Student: The target is an RNA-binding protein from Hyphomicrobiales.

Target sequence: MGNERQRIDKWLWHARIVRTRSDAARLVEAGHTRVNGQRVTAPGHALRLGDVVTVALDRSVRVIEVAGFCERRGSPRDAVVTYRSLEPGA

Starting minibinder sequence: SALSKAALEALLRGEGEGEAQIDARLAELEAQGYSKERVKDAELAAQDKLEKKLAPSGLEMSTERFVELVMDYINEYLNQ

In silico complex, binder last:
């Protein structure tokens, strides 16, 4: 019942950082993600709240803190609650 | 084949380009004479600094800007 952890491949897909579940797994396996600065190649790597994930996408990079986990891939609005978004200058 | 044509084309598209560019720049530093251990330490320090700067906002940045920022931090570390 509690979603205290989630696989990085599922989390990337649920957070809408990547478009498909297979793309998420491939990105991780290719070594294009970091958790807390360390490269992670296991798609099943368990994220915890507060982990910082770096994702090198096509032509862009995201550096984001894990703030929550969803049980299913929801709307874009649902996806934004899975990572921290802070106002600049706070 | 294990991949469709579209999937293969996406794989060739350069996903992970920022990490690949950083890896190439680290190899250049090693070729210039920095030890592997020193380059690794610089990269870890740079990643830690980058995470503290960027994670609060969660904003996406271009690959070019990301690589520039990481290399700025690496060179900063190496010049201390």
């Amino acid at each position: 019942m509690g979603n205290e952890r989630q696989r990085i491949d599922k989390w990337l897909w649920h957070a809408r950082i990547v478009r498909t579940r297979s793309d998420a797994a491939r990105l991780v396996e290719a070594g294009h993600t970091r958790v807390n600065g360390q490269r992670v190649t296991a798609p099943g790597h368990a994220l915890r709240l507060g982990d910082v994930v770096t994702v090198a996408l096509d032509r862009s990079v995201r550096v984001i803190e894990v703030a929550g986990f969803c049980e299913r891939r929801g709307s874009p609005r649902d996806a934004v609650v899975t990572y921290r978004s802070l106002e600049p200058g706070a | 084949s294990a991949l469709s044509k579209a999937a293969l084309e996406a794989l060739l598209r350069g996903e992970g380009e920022g990490e690949a560019q950083i890896d190439a720049r680290l190899a250049e530093l090693e070729a210039q004479g920095y030890s592997k251990e020193r380059v690794k330490d610089a990269e870890l320090a740079a990643q830690d600094k980058l995470e503290k700067k960027l994670a609060p906002s969660g904003l996406e940045m271009s690959t070019e800007r990301f690589v520039e920022l990481v290399m700025d931090y690496i060179n900063e570390y190496l010049n201390q």

Tutor: All structures and binding effects here come from computation, not measurement.

Student: What does leucine 50 to lysine, in the binder's third helix, do?

Tutor: The predicted effect is strongly negative. Leu50 rests against target Val63, while the lysine variant has no reliable bound arrangement. A charged group probably suits that hydrophobic spot poorly. The starting design remains the incumbent, the best so far.

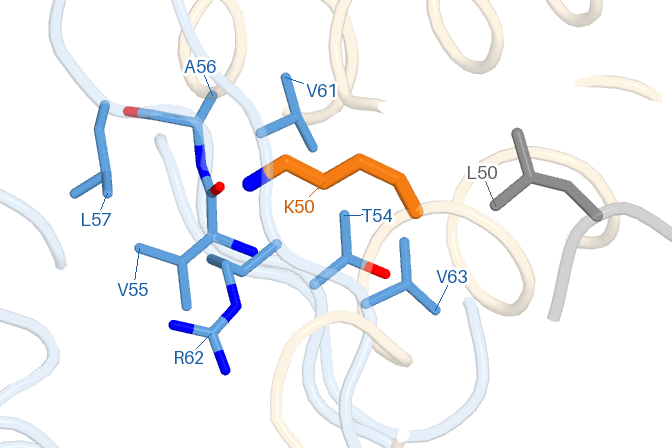
Leucine 50 to lysine is overlaid on the incumbent's pose near target Val61 and Val63, with the old side chain gray, the new orange and target residues blue. Each close-up shows one of several predicted models, with close polar atoms joined by dashes; some don't hold up in repeat predictions, and the text doesn't count them.

Student: And glutamate 15 to threonine, in the loop after the first helix?

Tutor: It ranks far lower. Glu15 lies against target Leu27 and Asp58, and its backbone hydrogen-bonds to target His32. With threonine, the binder cannot be placed with confidence. A short, branched side chain may lack the reach or bend the loop differently.

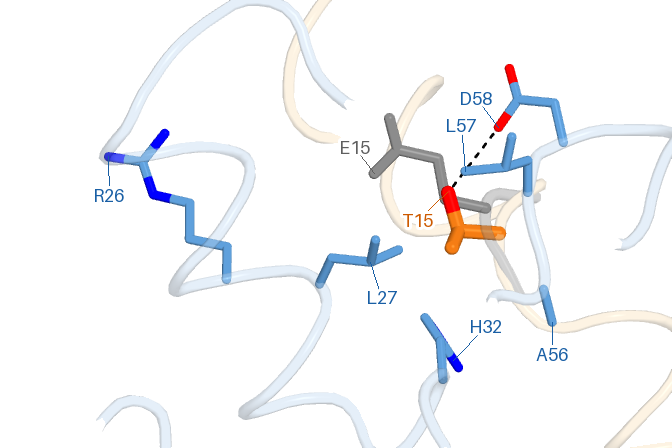
Glutamate 15 to threonine is shown with target Leu27, His32 and Asp58.

Student: What about serine 57 to glutamine, at the end of the third helix?

Tutor: Predicted affinity is lower. Ser57 only grazes target Arg84, Ser85 and Leu86, yet the variant's placement is uncertain. Such faint contacts do not explain the loss.

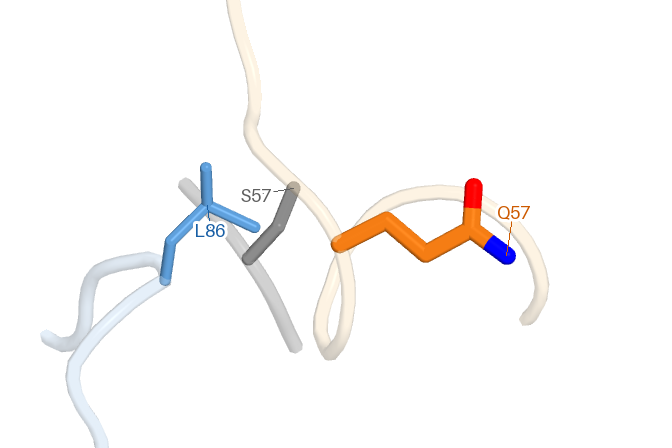
Serine 57 to glutamine appears beside target Leu86.

Student: How does the loop substitution glycine 16 to glutamate fare?

Tutor: The variant is predicted to bind far worse. Gly16 shares a backbone hydrogen bond with target Ala56, and with glutamate no dependable complex emerges. Glycine allows backbone shapes that other residues resist, which may matter in this particular arrangement.

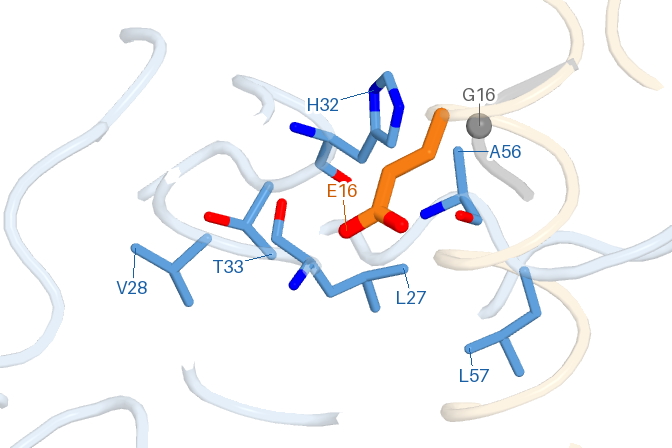
Glycine 16 to glutamate is overlaid on the incumbent's pose near target His32 and Ala56.

Student: And leucine 54 to glutamine, in the third helix?

Tutor: That ranks far lower. Leu54 sits one turn from Leu50 and also presses on target Val63. The glutamine variant has no trustworthy pose, suggesting that a polar amide is a poor replacement for hydrocarbon against this valine.

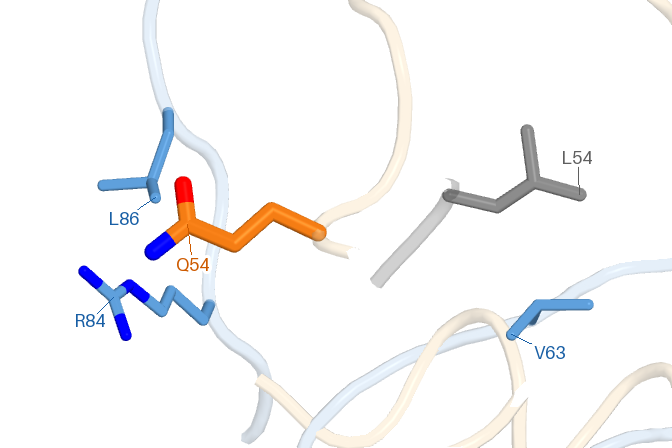
Leucine 54 to glutamine is overlaid on the incumbent's pose near target Val63 and Leu86.

Student: What follows from glutamate 19 to tyrosine, in the second helix?

Tutor: Predicted affinity is much lower. Glu19 forms salt bridges, pairings of opposite charges, with target Arg34 and Arg39. Neutral tyrosine cannot make them, which may be why the variant finds no convincing fit.

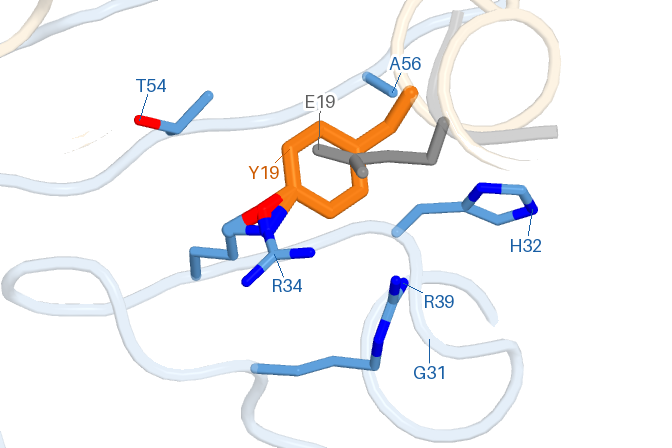
Glutamate 19 to tyrosine is shown with target Arg34 and Arg39.

Student: What about glutamine 47 to methionine, in the third helix?

Tutor: The predicted effect is positive. Gln47 leans on target Arg34, and Met47 keeps that contact while also reaching target Gly37. A flexible, nonpolar side chain plausibly fits better along the arginine's hydrocarbon stem and the exposed glycine backbone. This variant becomes the incumbent.

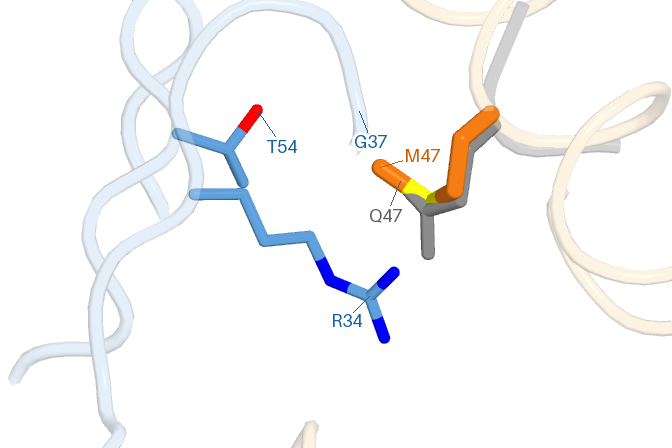
Glutamine 47 to methionine appears with target Arg34 and Gly37.

Student: With Met47 in place, what does glutamate 19 to tyrosine do?

Tutor: It ranks lower than the new incumbent. Tyr19 lies against target His32, Arg34, Arg39 and Ala56, but both salt bridges are gone. The binder shifts, gaining contacts near its N-terminus while losing others, including Leu50's with target Val63. Broader packing apparently does not repay the missing charge.

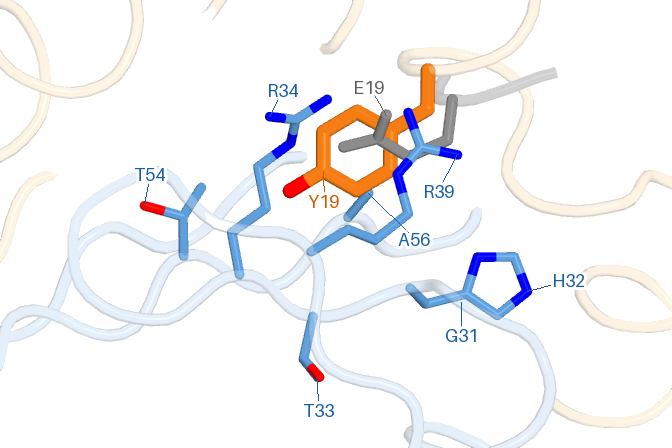
Glutamate 19 to tyrosine is shown among target His32, Arg34, Arg39 and Ala56.

Student: And glycine 16 to glutamate on this incumbent?

Tutor: Predicted affinity is about unchanged. The backbone bond to target Ala56 disappears, and Glu16 merely brushes target Asp58. However, the binder moves so that its Ala2 meets target Val18 and Arg19, and its Leu3 makes a backbone bond with target Ile17. These gains may compensate, so a substitution's cost can depend on the surrounding design. Gly16 stays.

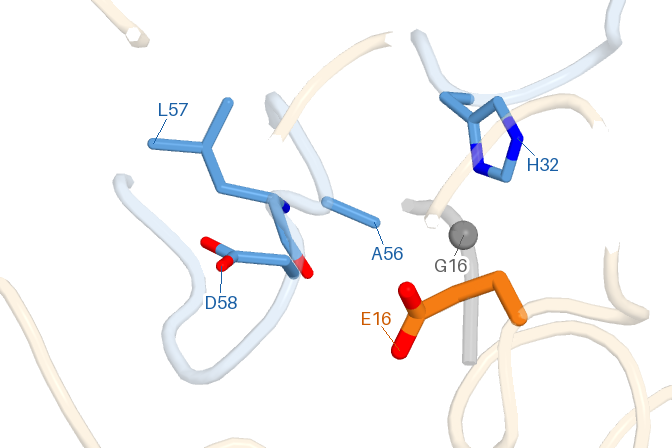
Glycine 16 to glutamate appears near target Ala56 and Asp58.

Student: The next step pairs glycine 14 to leucine, in the loop, with glutamate 51 to methionine, in the third helix. What happens?

Tutor: The pair is predicted to bind worse. Gly14 skims target Leu57, Asp58 and Arg59, whereas Leu14 has no lasting contact. Met51 retains the packing against target Asn36 and Val52 and touches target Gly37, but loses Glu51's hydrogen bond to that glycine's backbone. The binder's Gly16 also loses its backbone bond. Either substitution could be responsible.

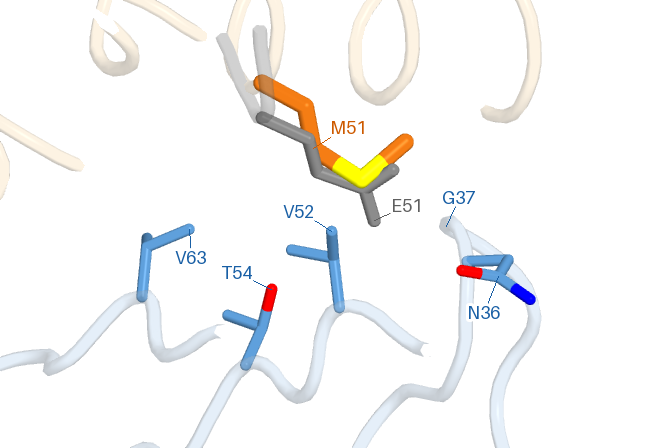
Glutamate 51 to methionine is shown with target Asn36, Gly37 and Val52.

Student: What about glutamate 17 to serine, in that same loop?

Tutor: Predicted affinity is higher. Glu17 has no stable contact in the incumbent, and Ser17 only grazes target His32, so local contacts explain little. The binder shifts, bringing its Ala2 against target Val18 and Arg19 and its Leu3 into a backbone bond with target Ile17. Contacts made by its Ala6, Gly16 and Leu50 are lost. In the starting design Glu17 lies near target Asp58, so removing a like charge might help. Ser17 is carried forward with Met47.

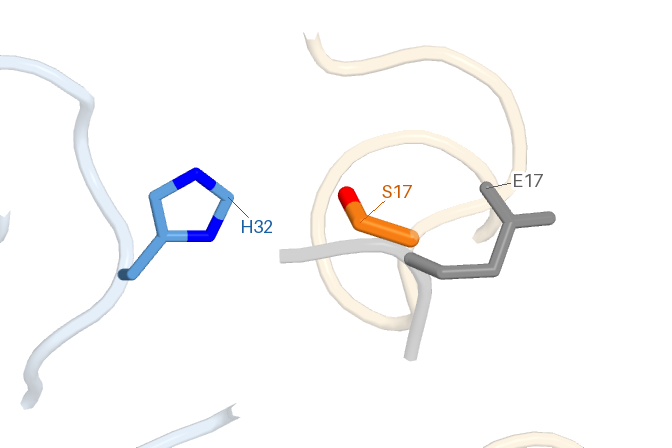
Glutamate 17 to serine appears beside target His32.

Student: How about leucine 12 to aspartate, in the first helix, together with glutamate 51 to isoleucine?

Tutor: The predicted effect is roughly neutral. Leu12 rests on target Arg26, and Asp12 forms a salt bridge with it instead, but the binder's Glu9 loses its own bridge to that arginine. Ile51 still contacts target Asn36 and Val52, without the hydrogen bond to target Gly37. Gains and losses may cancel, and neither substitution is kept.

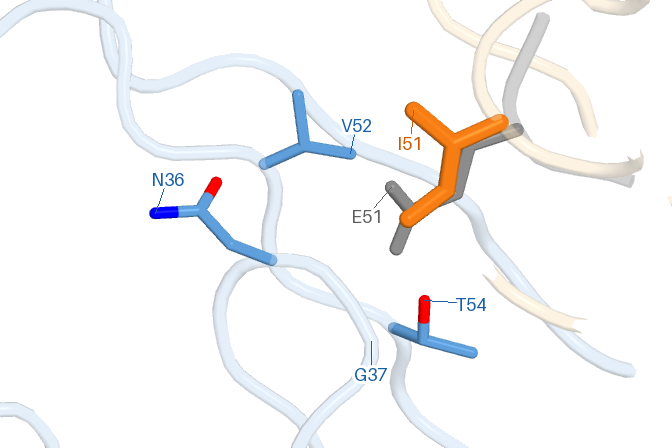
Glutamate 51 to isoleucine is shown with target Asn36, Gly37 and Val52.

Student: And glutamate 19 to alanine with methionine 47 to glutamate?

Tutor: Together they rank far lower. In the incumbent, Glu19 bridges to target Arg34 and Arg39 while Met47 covers target Arg34 and Gly37. The variant has no credible docked position. An acid at 47 apparently cannot stand in for what is removed, though the blame cannot be divided.

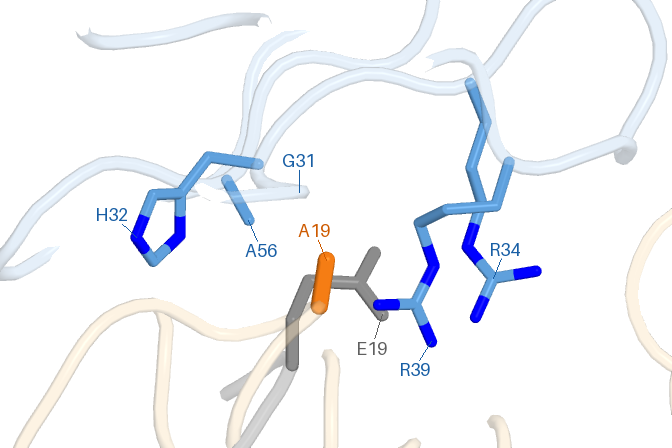
Glutamate 19 to alanine is overlaid on the incumbent's pose near target Arg34 and Arg39.

Student: What does aspartate 48 to glutamine do, in the third helix?

Tutor: It ranks about level with the incumbent. Asp48 has no consistent partner, while the longer Gln48 hydrogen-bonds to the backbone of target Asn36. The binder's Leu44 also meets target Gly37, and its Glu51 bonds to target Thr54. New hydrogen bonds may gain little because they replace bonds to water. The incumbent stands.

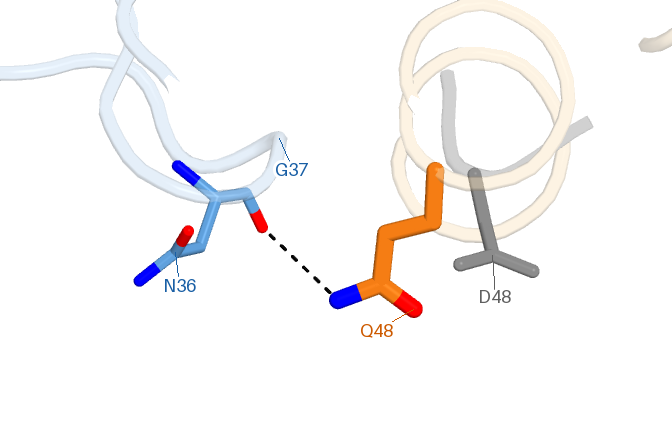
Aspartate 48 to glutamine appears with target Asn36 and Gly37.

Student: What about glutamate 19 to aspartate?

Tutor: The predicted effect is negative. Asp19 keeps the salt bridges to target Arg34 and Arg39 but loses Glu19's contact with target Ala56. Aspartate is one methylene shorter, so reach seems to matter as well as charge.

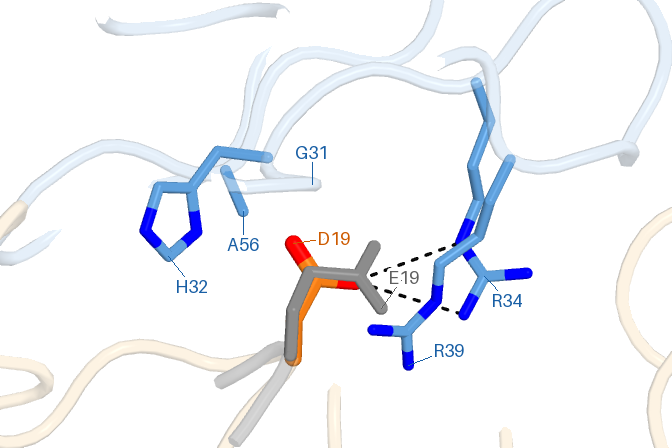
Glutamate 19 to aspartate is shown with target Arg34, Arg39 and Ala56.

Student: And glutamate 19 to asparagine, plus threonine 63 to valine in the fourth helix?

Tutor: That variant is predicted to bind far worse. Asn19 hydrogen-bonds to target Arg34 and the backbone of target Gly31, but forms no salt bridges. Val63 keeps the backbone-to-backbone bond with target Arg59, yet lacks the hydroxyl through which Thr63 bonds to the backbones of target Arg59 and Ser60. Both losses plausibly hurt, but this step does not separate them.

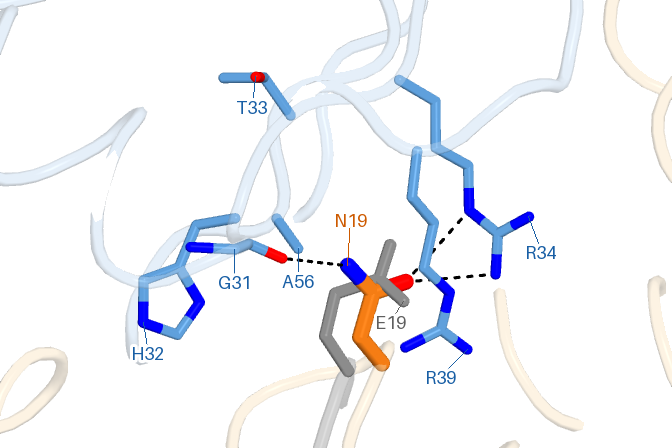
Glutamate 19 to asparagine appears with target Gly31, Arg34 and Arg39.

Student: What happens with glycine 18 to serine, in the second helix, alongside aspartate 48 to glutamine?

Tutor: The combination ranks higher. Gly18 has no regular contact, while Ser18 lightly touches target Ala56 and Val61. Gln48 again bonds to the backbone of target Asn36. The binder's Leu3, Leu11 and Leu44 gain packing against target Val18, Ala56 and Gly37 respectively, although Glu19 loses some. Since Gln48 alone is about neutral, Ser18 seems to make the difference, by itself or in partnership, perhaps by steadying its helix. Both join the incumbent.

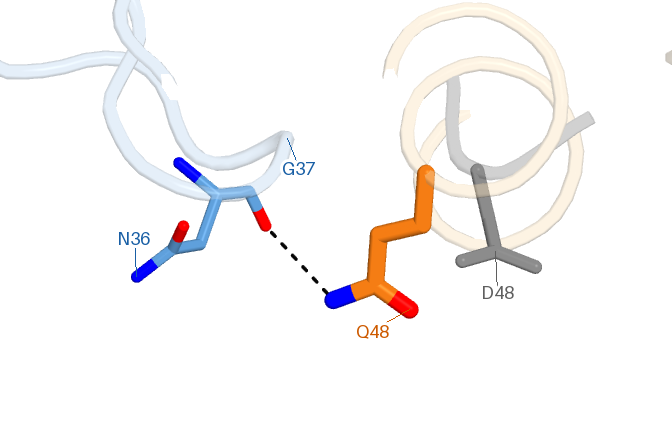
Aspartate 48 to glutamine is shown beside target Asn36 and Gly37.

Student: And glutamate 43 to aspartate, in the third helix?

Tutor: Predicted affinity is far lower. Glu43 forms salt bridges with target Arg34 and Arg39, and the aspartate variant cannot be positioned reliably. The charge is the same, so the shorter reach is the likely cause. Glu43 stays.

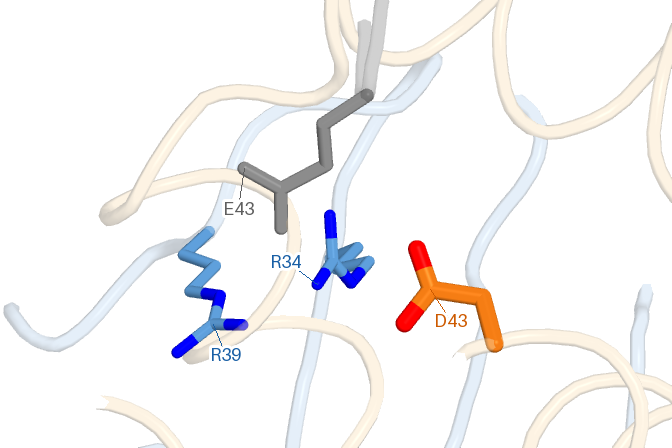
Glutamate 43 to aspartate is overlaid on the incumbent's pose near target Arg34 and Arg39.

Student: Which design ranks highest overall?

Tutor: The one carrying Ser17, Ser18, Met47 and Gln48. It is predicted to bind far better than the start, with a confidently modelled interface.

Its sequence is: SALSKAALEALLRGEGSSEAQIDARLAELEAQGYSKERVKDAELAAMQKLEKKLAPSGLEMSTERFVELVMDYINEYLNQ

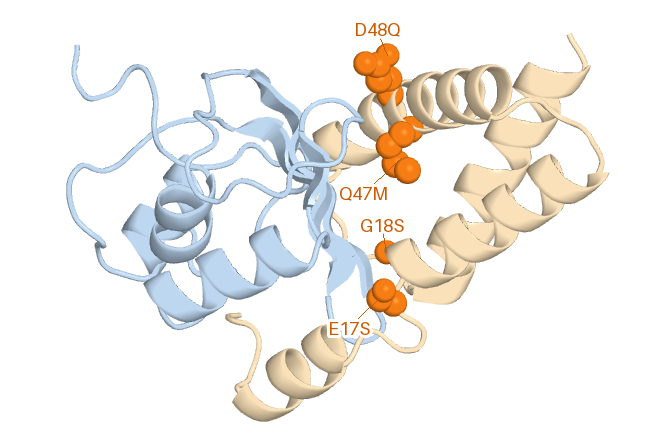
The whole final complex shows the target in pale blue and the binder in pale orange, with side chains that differ from the start as orange spheres.

Student: So what does this target want from a binder?

Tutor: The predictions favor acidic side chains around target Arg34 and Arg39, supplied by the binder's Glu19, Asp23 and Glu43. At 19 and 43 they favor the full length of glutamate. Beside these charges, they prefer methionine to glutamine at 47, against target Arg34 and Gly37. They also favor leucine at 50 and 54, near target Val63, though only Leu54 keeps that contact in the final model.

Backbone hydrogen bonds extend the modelled interface, linking the binder's Leu3, Pro56, Met61 and Thr63 to target Ile17, Leu86, Val61 and Arg59 respectively. Thr63's hydroxyl looks worth keeping, although it is never changed alone. Small, neutral serine is favored at 17, and at 18 when accompanied by Gln48.

The predictions argue against shortening the glutamates at 19 and 43, removing the charge at 19, or putting charged or polar groups in place of the leucines at 50 and 54. In the starting design they also disfavor threonine at 15, glutamate at 16 and glutamine at 57, though the cost at 16 fades once Met47 is present.